A binder that covers exposed aromatic and aliphatic side chains must fit them closely without stripping water from nearby polar groups and leaving them unpaired. That was the problem posed by a Type I restriction enzyme R protein N-terminal domain-containing protein from Bacteroidota, whose site combined strands, helices and loops. The binder was a 74-residue minibinder with three helices.

Target sequence: MQPLNYPSYPFRFKNRENKIYIFDVIRKKFVVLQPEEWVRQHVVHNLISDKNYPKAHINVEKQLLINNLKKRYDVVVFNPNGSIQILVECKSPDIKIDQVVFDQIARYNLLLKAKYLMVTNGLDHFFCSMDFERERYSFLTDIPAYSPG

Starting binder: MKLTKEEKRIVLRALHEARLEVVQILAAFIFSGEPVSDEEFEAAAKRFAEINDLIERFLEDQGIKSDDFYEIVQ

A model of the two together, with the target as the first chain:
Amino acid sequence: MQPLNYPSYPFRFKNRENKIYIFDVIRKKFVVLQPEEWVRQHVVHNLISDKNYPKAHINVEKQLLINNLKKRYDVVVFNPNGSIQILVECKSPDIKIDQVVFDQIARYNLLLKAKYLMVTNGLDHFFCSMDFERERYSFLTDIPAYSPG
Amino acid sequence: MKLTKEEKRIVLRALHEARLEVVQILAAFIFSGEPVSDEEFEAAAKRFAEINDLIERFLEDQGIKSDDFYEIVQ
Repeated sequence: MQPLNYPSYPFRFKNRENKIYIFDVIRKKFVVLQPEEWVRQHVVHNLISDKNYPKAHINVEKQLLINNLKKRYDVVVFNPNGSIQILVECKSPDIKIDQVVFDQIARYNLLLKAKYLMVTNGLDHFFCSMDFERERYSFLTDIPAYSPG
Repeated sequence: MKLTKEEKRIVLRALHEARLEVVQILAAFIFSGEPVSDEEFEAAAKRFAEINDLIERFLEDQGIKSDDFYEIVQ
């Protein structure tokens, strides 16, 4: 797989039937390695290893999906109280990210109230913090490290 | 009603799975920009809040700390 704009992580791989599988530490199983999955696994490892988010609070796209809503969150991180700390959209590295879409994303997020929003293709990363009282968002250089609370 | 430890786990896992399904719906609207009525989006957001409230009330009723929830449903 192509290098991403992330550190290297101790990924586990398996080759079966001419397909490469990557171990998902959240779902605790090998999944088919595809370009978007490569990005998602980097996000997960970054949150755990570099940002110290507890694994138990991190949820990743479920395998048994049905119909047209299957791929709408890639990673969600919960606070202890059930509110959403981080909501992540992963794209494959060949898909460009247009910053102007964040105006609409943030507007819808006024109801979901995720504290941080992230969109990444593994090469370009966009992070937003939400100010719900002012109904505004700001771009950040990175997601902050885990802070209980 | 008294529940066993395993029964509590079953209930909490079911509620958390329902919550994740609603998050998936809300995220689809947020990231895809697919046309959906404001009513449908608001109904999903309301359901998210209702599930969170039910989880919190169940945890309180059963004497389970919020910090323990994520280890239980993992």

All structures and effects on binding described here were computed, by predicting each complex and scoring its interface, and none was measured.

## Mutant 1: positions 27 and 30

Ala27Gln/Ile30Val scored below the starting design, which remained the current lead. Both positions lay in the binder's first helix. Gln27 kept alanine's contacts with target Tyr73 and Leu87 and added hydrogen bonds to the target backbone at Asp74 and Val88. Val30 still met target Ile105 and Tyr108 but fell short of Leu112. The new bonds may not have repaid the burial of an amide and the lost packing.

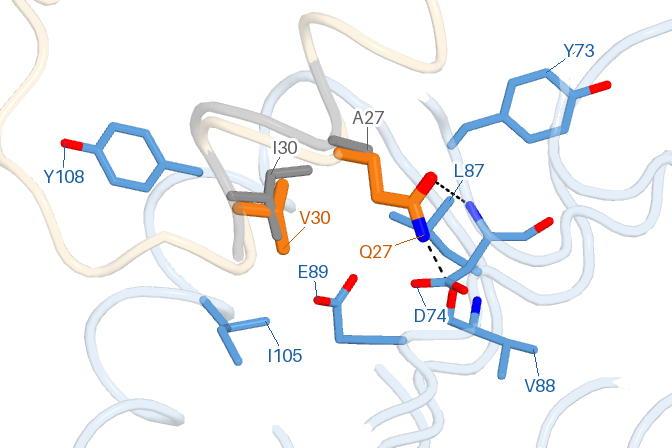
Ala27Gln/Ile30Val near target Tyr73, Asp74, Val88 and Tyr108, with old side chains gray, new ones orange and target residues blue. The close-ups each come from a single predicted structure, whose polar contacts are dashed; the description keeps to bonds found in a majority of the models.

## Mutant 2: positions 41 and 70

Phe41Met/Tyr70Leu scored about level with the current lead and was not retained. In the second helix, Met41 covered target Tyr108 and Leu111 as phenylalanine had, suggesting that a ring was dispensable there. In the third, Leu70 kept target His57, Phe78 and Pro80, lost Ala56, and exchanged a hydrogen bond to the Asn79 backbone for a main-chain bond with Pro80. Gains and losses along the binder's first helix may have offset one another.

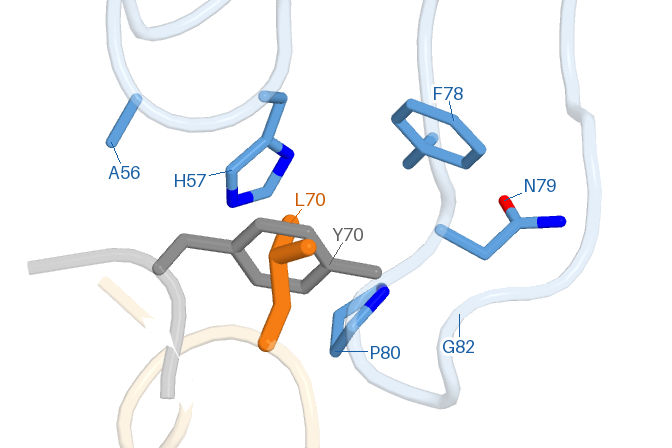
Tyr70Leu beside target Ala56, His57, Phe78 and Pro80.

## Mutant 3: positions 23 and 41

Val23Lys/Phe41Val was strongly disfavored by the calculation, which found no reliable placement for the binder. Val23, in the first helix, had rested against target Tyr73 and Ile84, an unpromising setting for a charge. Valine at 41 probably lacked the reach to span target Tyr108 and Leu111. Either substitution could have been responsible.

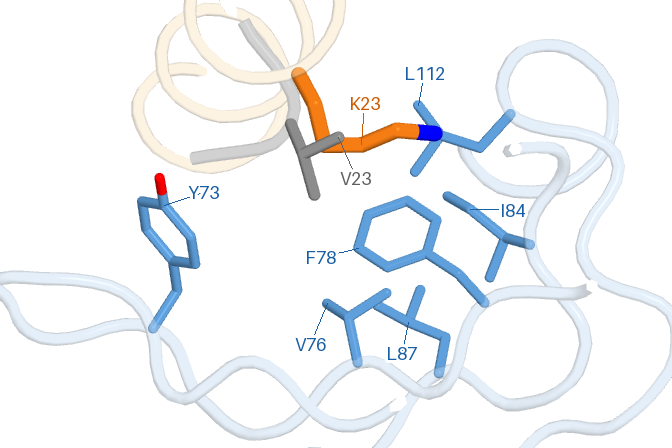
Val23Lys among target Tyr73, Val76, Phe78 and Ile84.

## Mutant 4: positions 24 and 30

Gln24Met/Ile30Lys was far inferior by the score, and its geometry was too uncertain to assign contacts. Gln24 had lain against target Tyr73, and Ile30 against target Ile105, Tyr108 and Leu112. Placing an ammonium group in that hydrophobic cluster seemed the likelier liability, although the methionine was not tested alone.

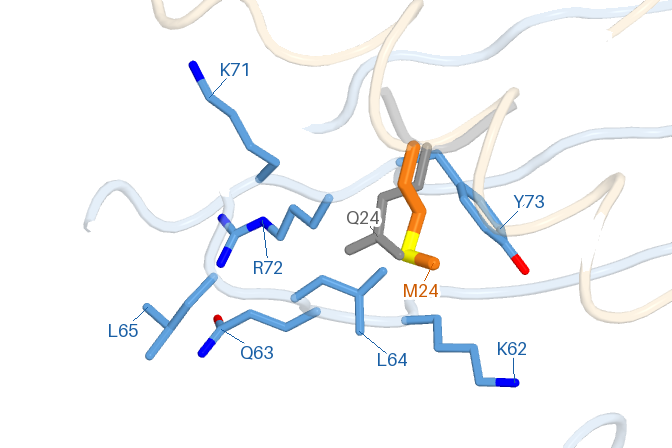
Gln24Met near target Lys62, Leu64, Arg72 and Tyr73.

## Mutant 5: positions 24 and 74

Gln24Asp/Gln74Tyr scored far below the current lead, with no dependable model of the complex. The first substitution put a short carboxylate where glutamine had met target Tyr73. The second enlarged the binder's last residue, which had only grazed target Ala56. Nearby target lysines might have been expected to welcome an acid, and the original contacts did not explain so large a decline.

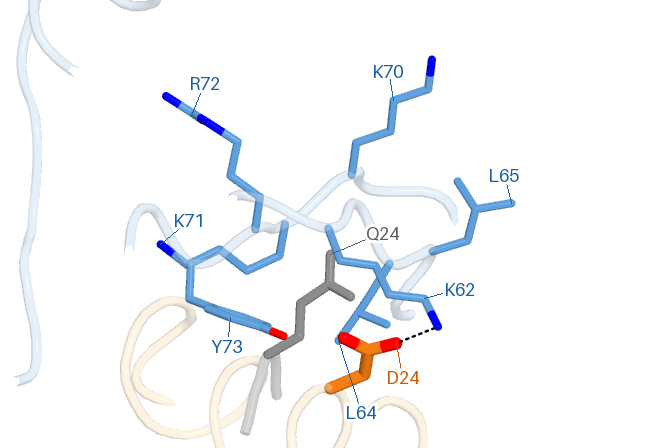
Gln24Asp near target Lys62, Lys71, Arg72 and Tyr73.

## Mutant 6: positions 19 and 30

The calculation heavily disfavored Arg19Leu/Ile30Lys and left the binding mode unresolved. Arg19, in the first helix, had leaned on target Phe78, a role that leucine could in principle fill. Lys30 had now accompanied a steep decline with two different partners, strengthening the inference that the patch around target Ile105, Tyr108 and Leu112 tolerated charge poorly.

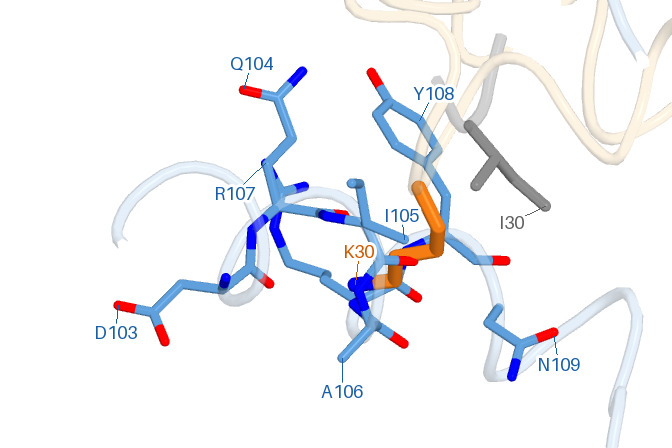
Ile30Lys, laid onto the earlier design's pose, near target Ile105, Tyr108 and Asn109.

## Mutant 7: positions 20 and 41

Leu20Tyr/Phe41Tyr was much inferior by the score. In the first helix, Tyr20 preserved leucine's contacts with target Asn59 and Phe78, reached Val76, and hydrogen-bonded to the backbone of Asn59 and Val60. Tyr41 kept its packing and bonded to the target backbone at Tyr108. However, binder Ala27 lost target Tyr73, and binder Phe48 lost target Phe78. Accommodating the larger, more polar side chains may have disturbed the surrounding fit.

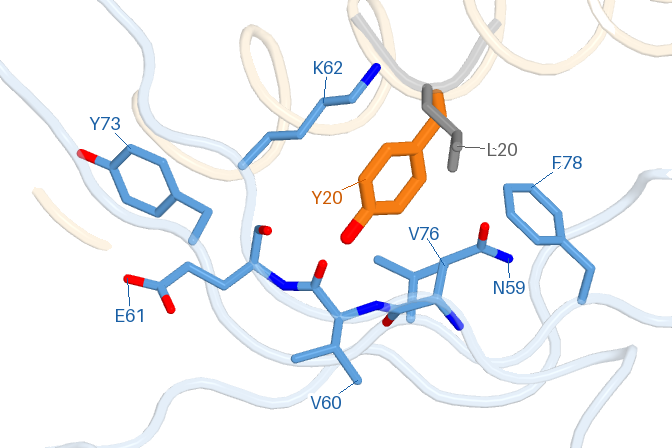
Leu20Tyr beside target Asn59, Val60, Val76 and Phe78.

## Mutant 8: positions 30 and 45

Ile30Met/Ala45Leu scored above the starting design and became the current lead. Met30 gave up target Ile105, kept Tyr108 and Leu112, and extended to Leu87 and Asn109. In the second helix, Ala45 had scarcely reached target Leu111, whereas leucine lay against both Leu111 and Leu112. A flexible thioether and a larger aliphatic group plausibly filled this hydrophobic region more completely, though their separate contributions were unknown.

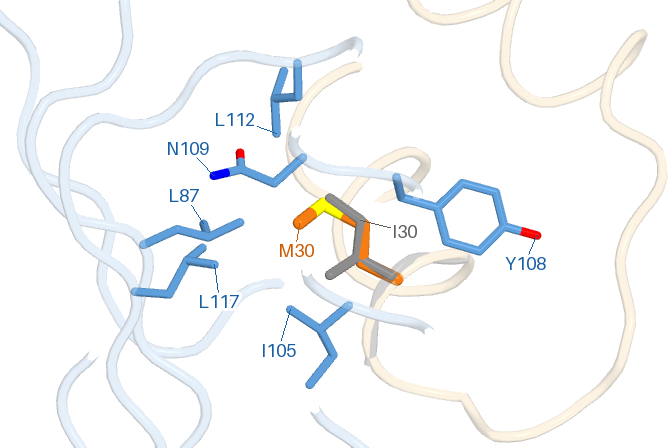
Ile30Met among target Leu87, Tyr108, Asn109 and Leu112.

## Mutant 9: positions 19 and 70

Arg19Glu/Tyr70Met was neither clearly favored nor disfavored, and the current lead stood. The binder nevertheless adopted a different pose. Residue 19 moved from target Phe78 to Phe13, while residue 70 left the neighborhood of target His57 and Pro80 for Arg12, Phe23 and Val25. The similar score thus described another interface and said little about tolerance at the original site.

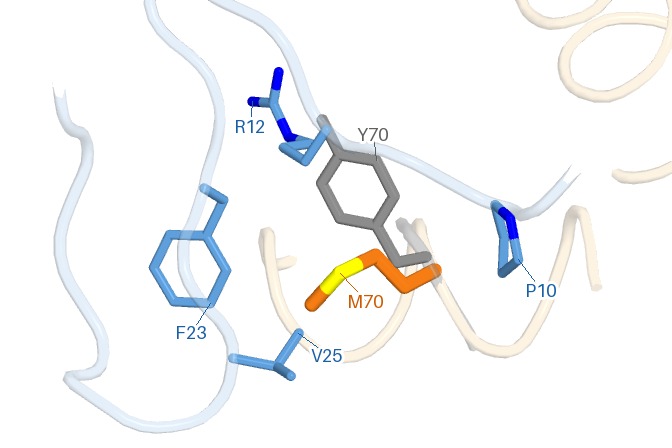
Tyr70Met near target Arg12, Phe23 and Val25, with the old binder laid onto the new pose.

## Mutant 10: positions 31 and 42

Phe31His/Glu42Arg scored far below the current lead. Phe31, in the first helix, had contacted target Leu87, Glu89 and Ile105. Histidine hydrogen-bonded to that glutamate and reached target Lys71, but relinquished Leu87. In the second helix, Arg42 settled against target Leu111, which glutamate had only brushed. A polar bond may have been poor compensation for phenylalanine's hydrophobic surface, although the charge reversal could also have contributed.

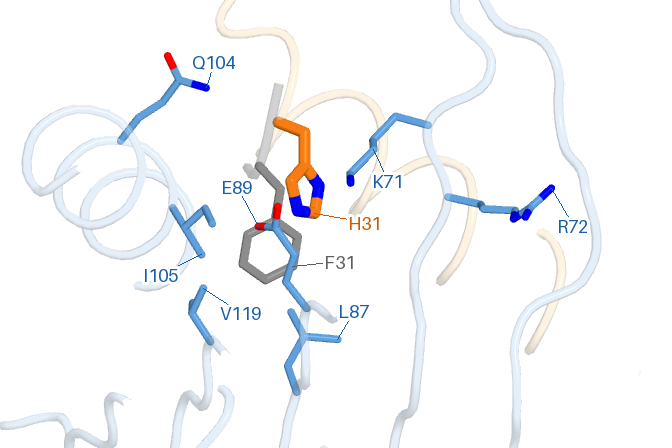
Phe31His beside target Lys71, Leu87, Glu89 and Ile105.

## Mutant 11: positions 45 and 74

Leu45Trp/Gln74Trp was sharply disfavored by the calculation, and no trustworthy arrangement emerged. Leu45 had fitted against target Leu111 and Leu112, with the terminal Gln74 on target Ala56. An indole may have exceeded the space that leucine filled. Aromatic replacement of Gln74 had also accompanied an earlier decline, so the cause remained ambiguous.

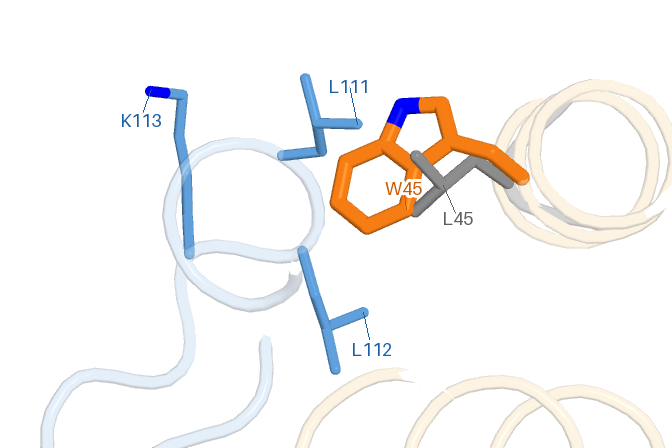
Leu45Trp, laid onto the earlier design's pose, beside target Leu111, Leu112 and Lys113.

## Mutant 12: positions 16 and 23

By the score, His16Tyr/Val23Ile was far inferior to the current lead. His16, in the first helix, had hydrogen-bonded to target Asn59 and lain on Phe78, but tyrosine hardly engaged either. Ile23 traded target Val76 for Leu112, while binder Leu45 lost its own contact with that leucine. The missing hydrogen bond and the redistributed packing were both plausible costs.

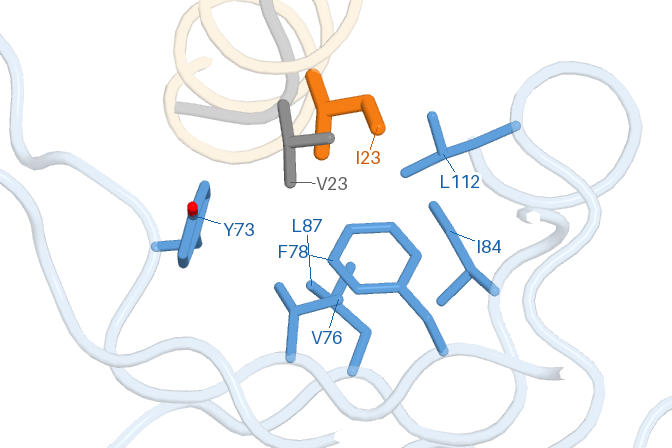
Val23Ile among target Tyr73, Val76, Ile84 and Leu112.

## Mutant 13: positions 24 and 66

Gln24Gly/Ser66Gln was favored by the calculation, and both substitutions joined Met30 and Leu45 in the current lead. Gln24 had hydrogen-bonded to the target backbone at Lys62 and contacted Lys62, Leu64, Arg72 and Tyr73, nearly all of which glycine surrendered. In the third helix, Gln66 lay along target Pro80 and Asn81, where serine had merely skimmed the proline. Better coverage of that loop, relief of crowding at 24, or both might have outweighed the lost contacts.

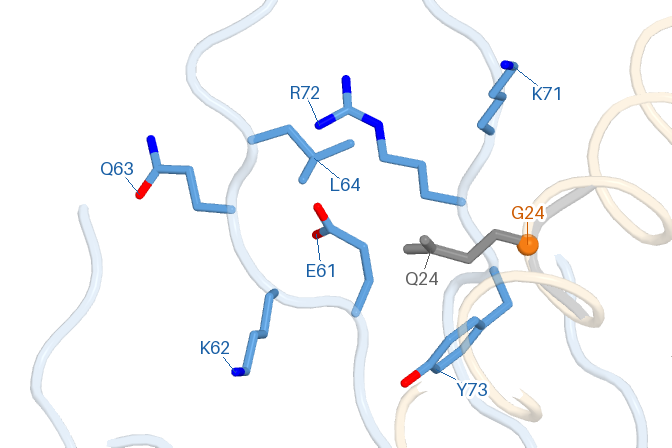
Gln24Gly near target Lys62, Leu64, Arg72 and Tyr73.

## Mutant 14: positions 27 and 29

Ala27Glu/Phe29Trp scored far below the current lead and could not be positioned with confidence. The methyl group of Ala27 had sat against target Tyr73 and Leu87, where a carboxylate would probably have been cramped and poorly solvated. Phe29, also in the first helix, had contacted target Tyr108, and its enlargement may have added strain.

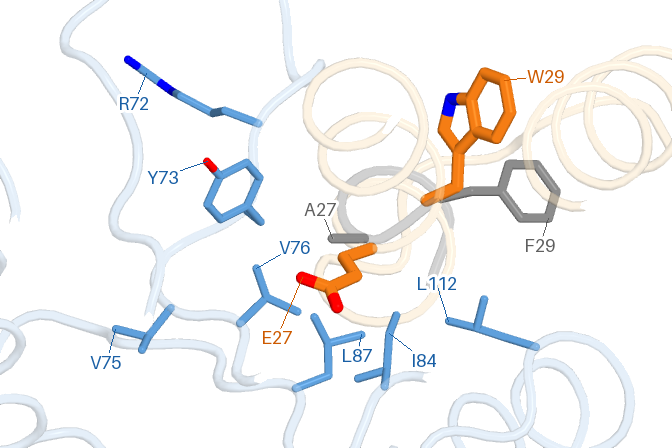
Ala27Glu/Phe29Trp, laid onto the earlier design's pose, near target Tyr73, Leu87 and Leu112.

## Mutant 15: positions 48 and 66

Phe48Tyr/Gln66Ile was roughly equivalent by the score and was not carried forward. In the second helix, Tyr48 retained target Ile84 and Leu112, lost Phe78, and hydrogen-bonded to the backbone of Gly82. Ile66 kept target Pro80 but not Asn81. Binder Tyr70 and Gln74 also gained bonds to the target backbone, so polar gains appeared to balance packing losses.

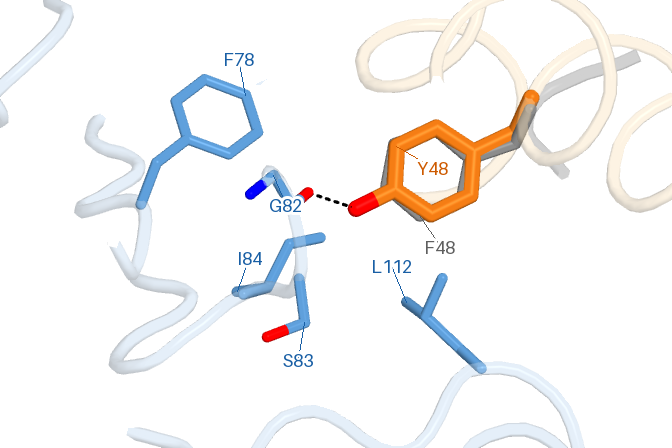
Phe48Tyr beside target Phe78, Gly82, Ile84 and Leu112.

## Mutant 16: positions 41 and 70

The calculation strongly disfavored Phe41Tyr/Tyr70Gly, and the binder shifted to another pose. Tyr41 found no consistent partner in place of target Tyr108 and Leu111. Gly70 forfeited the ring's packing against target Ala56, His57, Phe78 and Pro80, along with the hydrogen bond to the Asn79 backbone. Altering two widely separated supports probably left the original orientation poorly anchored.

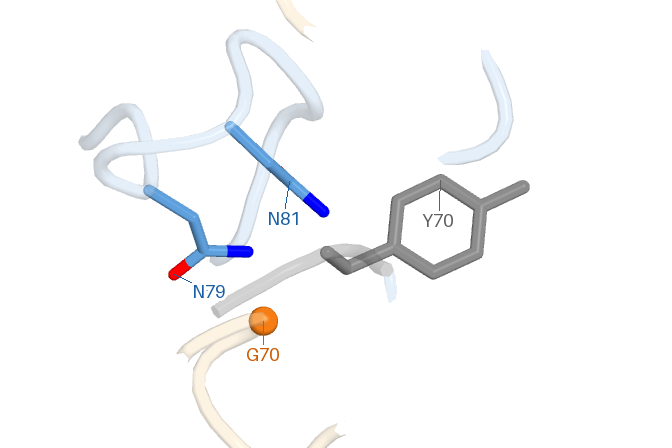
Tyr70Gly near target Asn79 and Asn81, with the old binder laid onto the new pose.

## Mutant 17: positions 20 and 41

Leu20Ser/Phe41Lys was greatly inferior by the score. Serine made only glancing contact with target Asn59, Tyr73 and Phe78, which leucine had covered, and Lys41 held target Leu111 but lost Tyr108. Binder Val23, Leu45 and Phe48 also shed contacts, suggesting that the two polar replacements loosened the hydrophobic interface beyond their own positions.

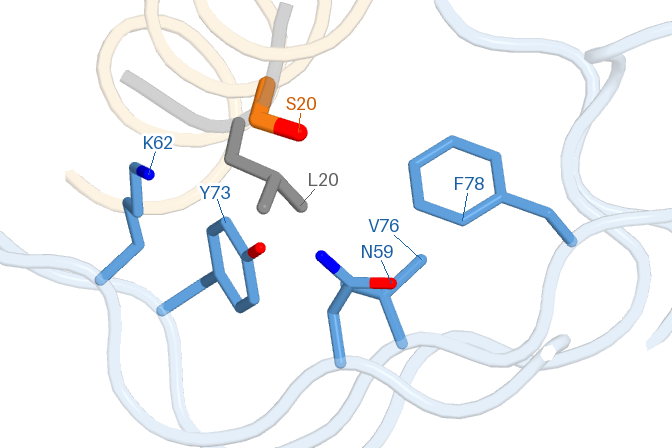
Leu20Ser near target Asn59, Tyr73 and Phe78.

## Mutant 18: positions 24 and 30

Gly24Val/Met30Tyr scored below the current lead. Valine restored packing around target Lys62, Leu64 and Tyr73. Tyr30 hydrogen-bonded to the target backbone at Tyr108 and Leu112 but lost methionine's contact with Leu87. Meanwhile, binder Val23, Phe41 and Phe48 parted from target Ile84, Tyr108 and Leu112, respectively. The added bulk may have propped the surfaces apart.

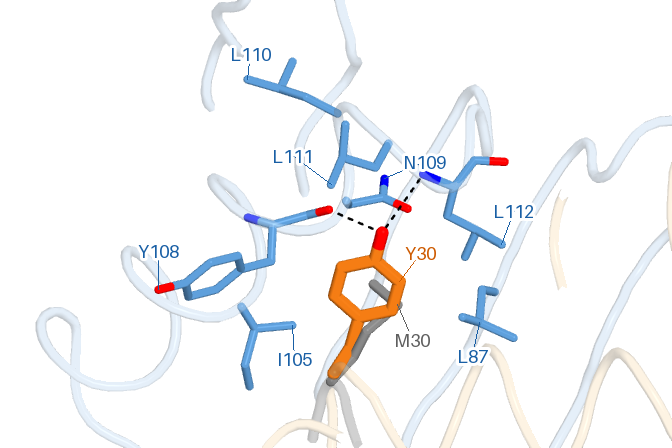
Met30Tyr among target Leu87, Tyr108, Asn109 and Leu112.

## The resulting interface

The best design was mutant 13, carrying Gln24Gly/Ile30Met/Ala45Leu/Ser66Gln. It scored far above the starting design, and its interface was predicted with confidence.

Final binder: MKLTKEEKRIVLRALHEARLEVVGILAAFMFSGEPVSDEEFEAALKRFAEINDLIERFLEDQGIKQDDFYEIVQ

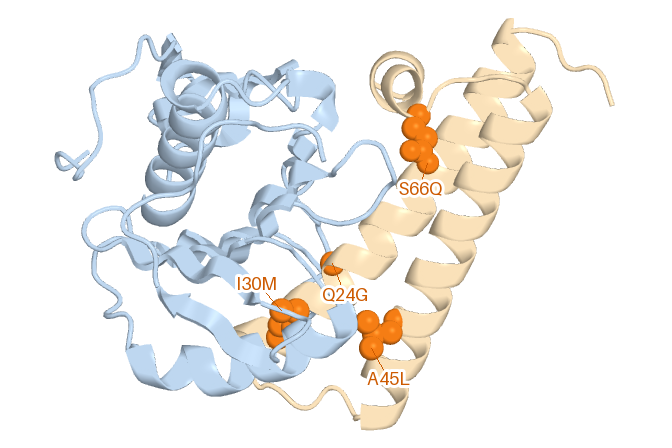
The final complex, with the target pale blue, the binder pale orange and side chains that differ from the start as orange spheres.

The predictions favored a continuous, closely fitted hydrophobic face. On the binder's first helix, aliphatic Leu20, compact Val23 and small Ala27 covered the region of target Tyr73, Phe78 and Leu87. Flexible Met30 spanned target Leu87, Tyr108 and Leu112, and aromatic Phe31 reached target Ile105 and Val119. On the second helix, Phe41, Leu45 and Phe48 extended this face over target Tyr108, Leu111, Leu112 and Ile84, with methionine apparently tolerated at 41 and tyrosine at 48.

At the margins, the favored design paired binder His16 with target Asn59, binder Asn52 with the target backbone at Gly82, and binder Glu34 with target Lys70 in a salt bridge. It had glycine at 24, and set Gln66 and a large side chain at 70 against the target's Pro80 loop.

Because substitutions came in pairs, preferences at single positions remained inferences. The predictions argued against charge at binder positions 23, 27, 30 and 41, polar replacements at 20, 31 and 41, larger rings at 16, new rings at 30, 45 and 74, and removal of the side chain at 70. They favored filling the nonpolar surface with side chains of suitable size over adding hydrogen bonds at the expense of that packing.